# Reading a nanobody's interface with a bacterial HEPN protein

The target, a bacterial HEPN domain-containing protein: MRGNSQSAAIAREWIIKAENDLKNATHTLKMSRGCPTDTVCFHAQQCVEKYLKAFLVVRRIDFPKTHDIERLVSLLPENIWLRLSITEQRLLTTYAAVTRYPGEYDPIPLDEARLSVRLARRVRKEIRDILPKEILSPRRKY

The starting nanobody, numbered sequentially along its chain: EVQLVESGGGVVQPGGSLRLSCVASRINFRGALMAWYRQTPGNQRDWLATIASSGIKLYADSVKGRFTVSRDNAKNTVYLQMNSLRPEDTALYYCRDDPDDYWGQGTLVTVSS

A model of the two together, with the target as the first chain:
Amino acid sequence: MRGNSQSAAIAREWIIKAENDLKNATHTLKMSRGCPTDTVCFHAQQCVEKYLKAFLVVRRIDFPKTHDIERLVSLLPENIWLRLSITEQRLLTTYAAVTRYPGEYDPIPLDEARLSVRLARRVRKEIRDILPKEILSPRRKY
Amino acid sequence: EVQLVESGGGVVQPGGSLRLSCVASRINFRGALMAWYRQTPGNQRDWLATIASSGIKLYADSVKGRFTVSRDNAKNTVYLQMNSLRPEDTALYYCRDDPDDYWGQGTLVTVSS
């Protein structure tokens, strides 16, 4: 098994899935009526989670199966600093649970769903800025 | 221009209570993630509590059970109810619009005999 080649392929798969989550979130926000804001926030959390996992794979850092953004951020090397406060990390983590169980919580306002997407875009940008360019390129060649 | 104005600080005895207020203007308050921080001289600002517009509330372990964050969207106001105050709670308390990094000027809380 080739370490760098295999890690690169796995990281690209995480990025593809993260990009799909962001596409779902941003498209769903365009709904003029009945926007499922909890679903938007879930996909925003998933985008952040998967970008963090892609980076950890590139750096060959093991991570548990988790939706906990704070936990994943804690695994980043000390010289890697994301603009994502502890409160933003914990809020995003909450969104992983909101679609899993019917629960007694207030509906998420549309502006909060927009915030969650803004946070996902910020993390996406910062992670993409520190990923190797070959990870961000979509394809192989012969 | 964004303004966050804290009020409600003062001097209180240990075991006492205070309610801080933060009035926000010229922000999208319904989209805001509003937070409370505090700072003692020579130290970094410590996060205490956060409230999302959905009503989701988050607390630092150091204040959980003693402090309660709340918001009134009609008044563009966030509150921090502080109970069972201790001398170590003496600090300058700040309100923050967390994602946009706007801060108020702070309100001083002094807990002493």

The target site combines a helical stretch from Ile86 to Val98, neighbouring loop residues including Ser85 and Ile108, and a helix bearing Asp111, Glu112 and Leu115. All structures and effects here come from comparing computed complexes, not from measurement.

Each trial makes replacements in the template, the best nanobody so far. Only a predicted improvement is carried forward.

## 1. Ser53Val/Asp98Asn

In CDR2, Ser53 hydrogen-bonds to target Glu112. In CDR3, Asp98 bonds to target Ser85 and lies near Thr87 and Glu88. Does Ser53Val/Asp98Asn favour predicted binding or disfavour it?

Result: It strongly disfavours it, leaving no reliable pose. Valine lacks serine's hydroxyl, a plausible cause, though Asp98Asn may contribute.

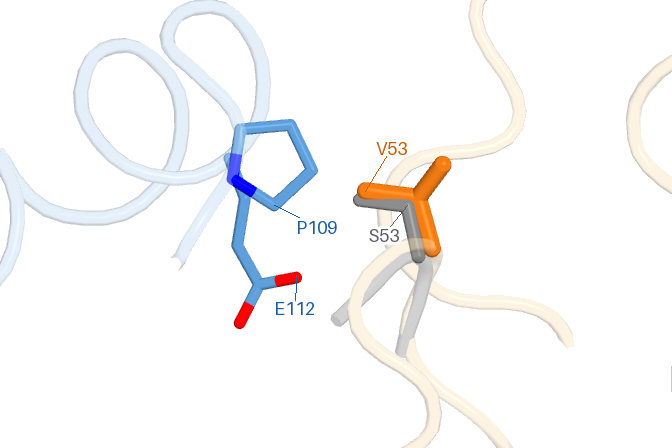
Ser53Val overlaid on the template's pose near Pro109 and Glu112, with the old side chain gray, the new one orange and target residues blue. Throughout, dashed lines are the polar contacts of just the one model drawn; the text goes by what most predictions agree on, which may be fewer bonds.

## 2. Arg96Val/Asp100Lys

In CDR3, Arg96 grazes target Ser85, and Asp100 forms a salt bridge with target Arg118. If we make Arg96Val/Asp100Lys, do we lose predicted affinity?

Result: Yes, it falls sharply, and the binder's placement becomes uncertain. Lysine may repel Arg118, but the two replacements cannot be separated.

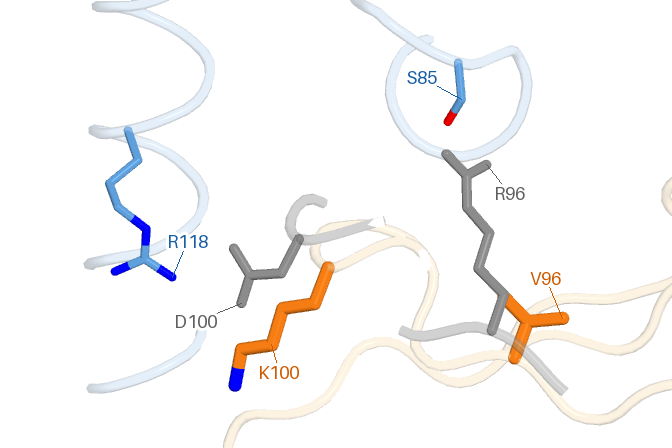
Arg96Val/Asp100Lys with target Ser85 and Arg118.

## 3. Gly31Arg

Gly31 in CDR1 brushes target Asp111, Glu112 and Leu115. Does Gly31Arg gain or lose predicted affinity compared with the template?

Result: It loses a great deal, and no dependable complex emerges. Despite the nearby acids, arginine probably needs more room or backbone freedom than this position allows.

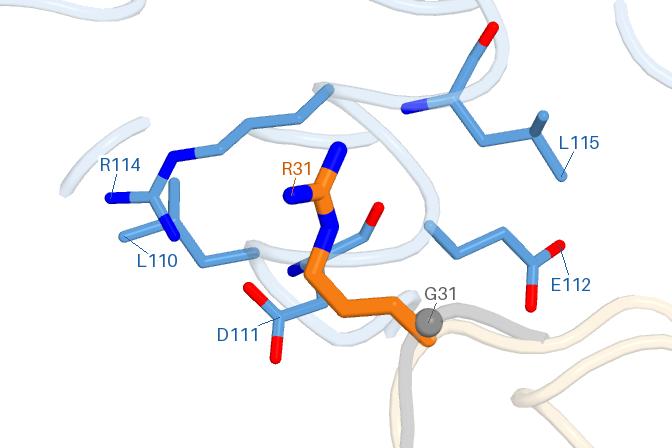
Gly31Arg overlaid on the template's pose near target Asp111, Glu112 and Leu115.

## 4. Ser53Asp/Leu58Phe

Ser53 bonds to target Glu112, while Leu58, also in CDR2, rests against target Arg90 and Leu91. Is Ser53Asp/Leu58Phe likely to harm modelled binding?

Result: Yes, likely severely, with no convincing pose. Aspartate could repel Glu112, and phenylalanine could crowd the helix.

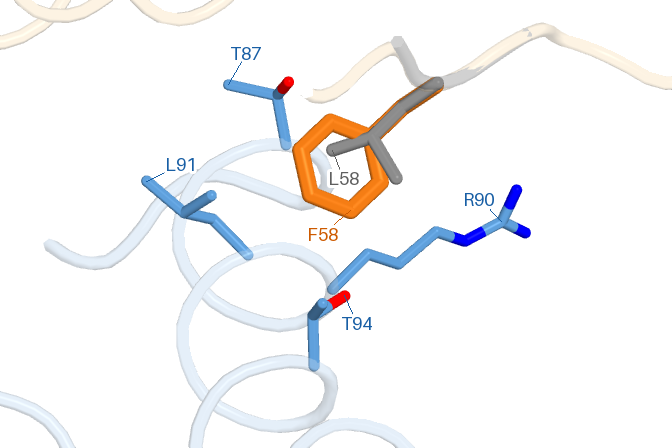
Leu58Phe overlaid on the template's pose near target Arg90 and Leu91.

## 5. Ala32Leu

Ala32 in CDR1 makes no lasting target contact. If we swap in Ala32Leu, is the binder predicted to hold on any differently?

Result: Yes, it holds on better, and this becomes the template. Leu32 reaches target Asp111 and Leu115, apparently filling space that alanine leaves empty. Binder Arg30 gains a salt bridge to Asp111, while binder Asn28 loses its hydrogen bond there.

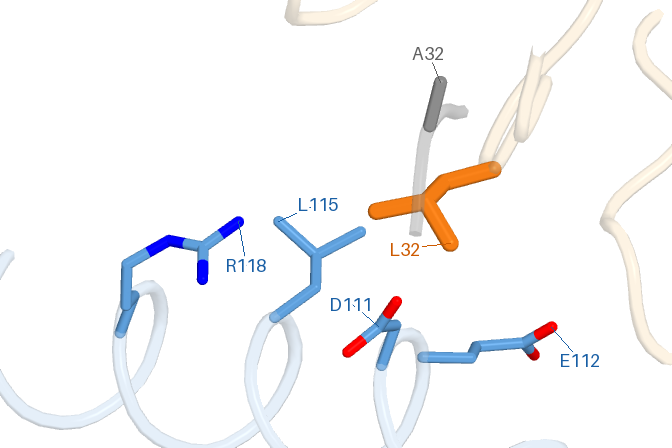
Ala32Leu beside target Asp111 and Leu115.

## 6. Arg30Tyr/Ser54Arg

Arg30 in CDR1 pairs with target Asp111. Ser54 in CDR2 touches target Ile108 and bonds to Glu112 through backbone and side chain. In the model, does Arg30Tyr/Ser54Arg tighten or loosen the complex?

Result: It loosens it greatly, leaving the pose unresolved. Tyrosine cannot form the salt bridge, and arginine may be too long for serine's niche.

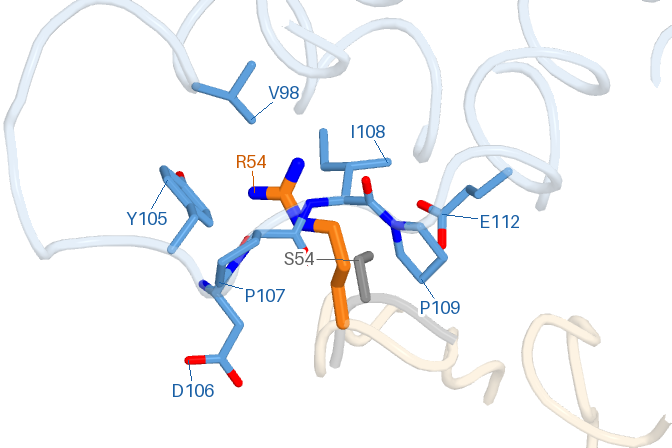
Ser54Arg overlaid on the template's pose near target Ile108 and Glu112.

## 7. Ser53Asp/Pro99Ala

Ser53 bonds to target Glu112, and Pro99 in CDR3 leans on target Leu115. Does Ser53Asp/Pro99Ala favour or disfavour predicted binding?

Result: It disfavours it heavily. Asp53 touches target Pro109 but loses the Glu112 bonds, and Ala99 makes no steady contact. These losses apparently outweigh any relief as binder Asp98 parts from the like-charged target Glu88.

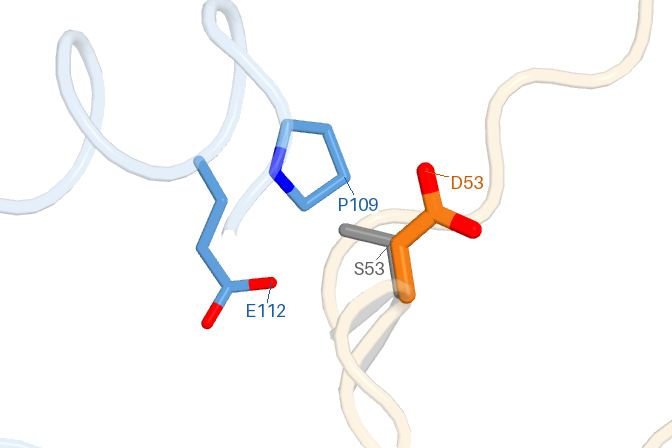
Ser53Asp with target Pro109 and Glu112.

## 8. Leu58Ser/Asp100Asn

In this template, Leu58 touches target Thr87, Arg90 and Leu91, while Asp100 has no steady partner. If we make Leu58Ser/Asp100Asn, do we lose predicted affinity?

Result: No, we gain it, and both replacements enter the template. Ser58 keeps only Arg90, and Asn100 remains unengaged. Binder Leu33 trades target Leu115 for Glu88, and binder Trp47 settles against Thr87, although it and Thr50 lose hydrogen bonds to that residue. The binder may seat differently, but the contacts do not clearly explain the gain.

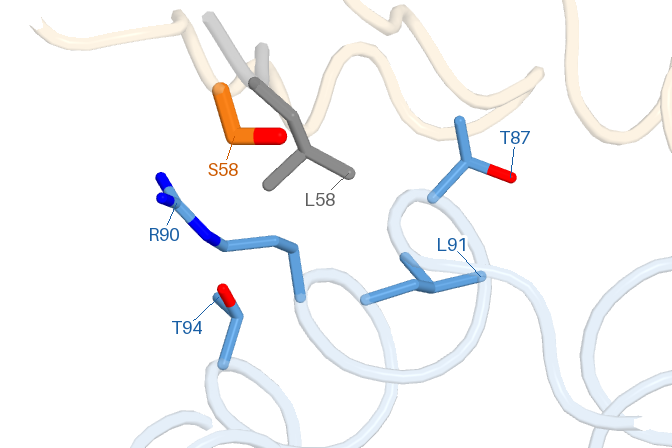
Leu58Ser beside target Thr87, Arg90 and Leu91.

## 9. Ile56His

Ile56 in CDR2 nestles against target Leu91, Thr94 and Tyr95. Does Ile56His gain or lose predicted affinity?

Result: It loses substantially. His56 keeps Thr94 and reaches target Tyr105, but leaves Leu91 and Tyr95, while binder Arg30 fits less closely against Asp111. A flat, polar ring probably suits this hydrophobic patch poorly.

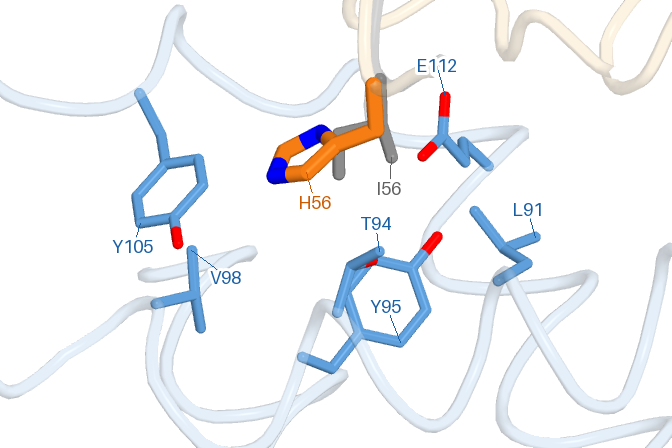
Ile56His among target Leu91, Thr94, Tyr95 and Tyr105.

## 10. Ser53Asp/Tyr59Lys

Ser53 bonds to target Glu112, and Tyr59 in CDR2 makes a backbone hydrogen bond with target Arg90. Is Ser53Asp/Tyr59Lys likely to harm modelled binding?

Result: Yes, likely badly, and no trustworthy pose remains. Ser53Asp has now fared poorly with different partners, implicating the acid beside Glu112, though it is never tested alone.

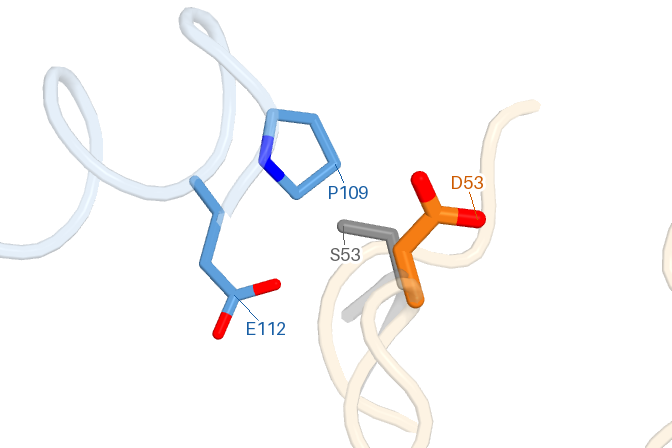
Ser53Asp near target Pro109 and Glu112.

## 11. Ser54Thr/Asp98Phe

Ser54 meets target Ile108 and Glu112. Asp98 now bonds to target Ser85 and Thr87, and touches Glu88. With Ser54Thr/Asp98Phe, is the binder predicted to hold on any differently?

Result: Yes, its hold is far weaker and its position uncertain. Phenylalanine cannot make aspartate's hydrogen bonds, and threonine's extra methyl may crowd its site.

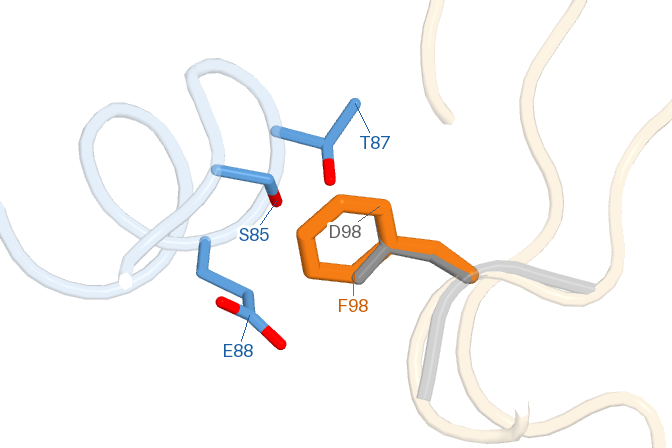
Asp98Phe overlaid on the template's pose near target Ser85, Thr87 and Glu88.

## 12. Arg30Ser/Ser58Asn

Arg30 lies against target Asp111 in a salt bridge, and Ser58 touches target Arg90. In the model, does Arg30Ser/Ser58Asn tighten or loosen the complex?

Result: Neither, it seems, so the template stays. Ser30 loses Asp111, while Asn58 keeps Arg90 and bonds to target Thr94, and binder Leu32 adds contact with Glu112. Either the changes offset each other or the salt bridge matters little.

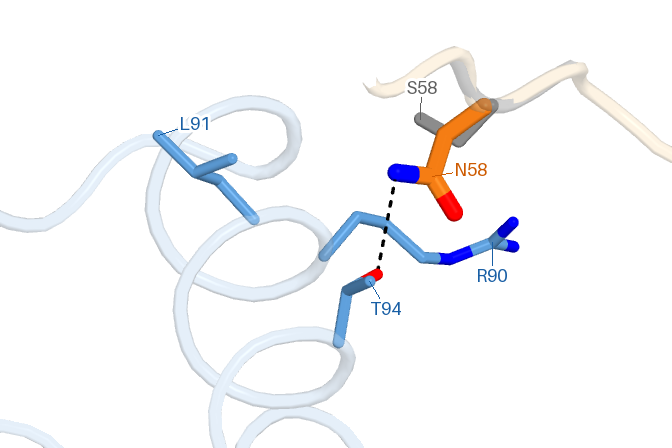
Ser58Asn beside target Arg90 and Thr94.

## 13. Leu32Val/Tyr59Thr

Leu32 touches target Asp111 and Leu115, and Tyr59 has its backbone bond with target Arg90. Does Leu32Val/Tyr59Thr favour or disfavour predicted binding?

Result: It disfavours it. Val32 keeps both contacts and adds Glu112, and binder Leu33 regains Leu115. However, Thr59 only skims Arg90, and binder Arg30 sits less snugly on Asp111. The lost backbone bond may matter more than the added contacts.

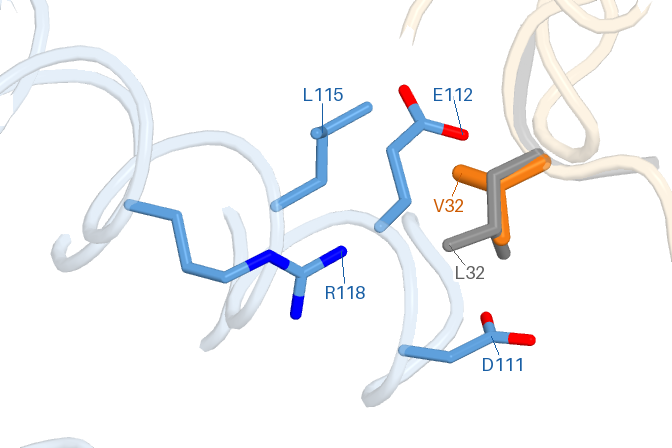
Leu32Val beside target Asp111, Glu112 and Leu115.

## 14. Leu32Lys/Ala35Ser

Leu32 covers target Asp111 and Leu115, while Ala35, also in CDR1, lightly touches target Thr87. If we make Leu32Lys/Ala35Ser, do we lose predicted affinity?

Result: Yes, it drops steeply, with no credible pose. Lysine's charge may sit poorly against Leu115 despite the neighbouring acids, though Ala35Ser could share the blame.

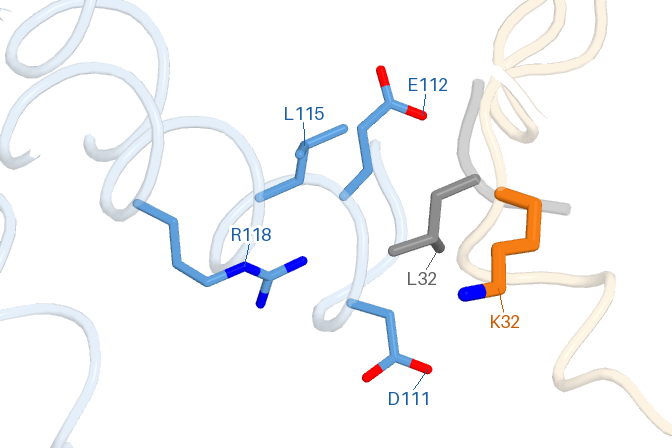
Leu32Lys near target Asp111, Glu112 and Leu115.

## 15. Gly55Asn/Arg96Phe

Gly55 in CDR2 has no steady target contact, and Arg96 just reaches target Ser85. Does Gly55Asn/Arg96Phe gain or lose predicted affinity?

Result: It gains affinity and becomes the template. Asn55 grazes target Asp106, and Phe96 has no steady partner, so direct contacts leave the gain unexplained.

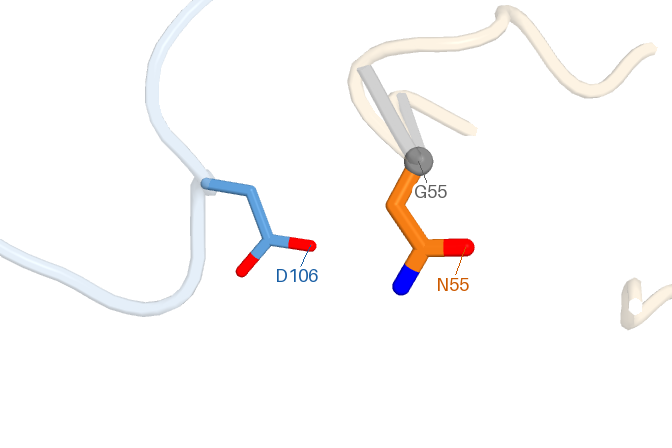
Gly55Asn near target Asp106.

## What this target wants

The best design carries Ala32Leu/Gly55Asn/Leu58Ser/Arg96Phe/Asp100Asn and is predicted to bind far better than the start, with a confidently modelled interface.

Its sequence: EVQLVESGGGVVQPGGSLRLSCVASRINFRGLLMAWYRQTPGNQRDWLATIASSNIKSYADSVKGRFTVSRDNAKNTVYLQMNSLRPEDTALYYCFDDPNDYWGQGTLVTVSS

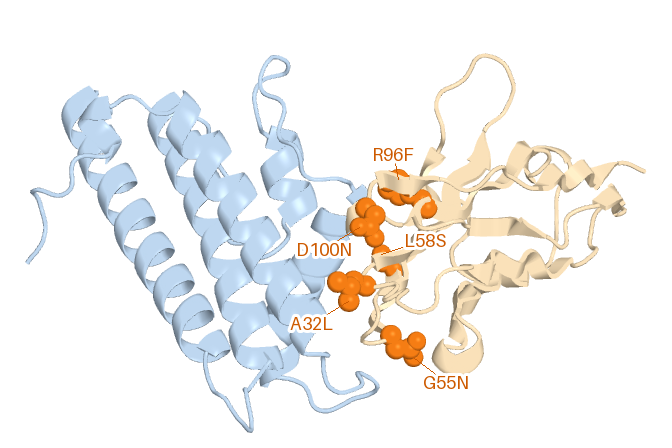
The final complex, with the target pale blue, the binder pale orange and side chains that differ from the start as orange spheres.

The predictions favour hydrophobic binder side chains at two patches: Leu32, alongside Pro99, against target Leu115, and Ile56 against target Leu91, Thr94 and Tyr95. Binder Leu33, Tyr37, Trp47 and Thr50 surround target Thr87, though none is varied here.

They also favour keeping the binder's polar anchors: Ser53 and Ser54 at target Glu112, Asp98 at Ser85 and Thr87, and Tyr59 at Arg90. Serine or asparagine suits binder position 58, and Arg30's salt bridge appears negotiable. Asn55, Phe96 and Asn100 accompany predicted gains, but only in paired replacements.

The clearest things to avoid in the binder are arginine at 31 and histidine at 56. Paired trials also warn against aspartate at 53 and against long, positive side chains at 32 and 54, even with target acids close by.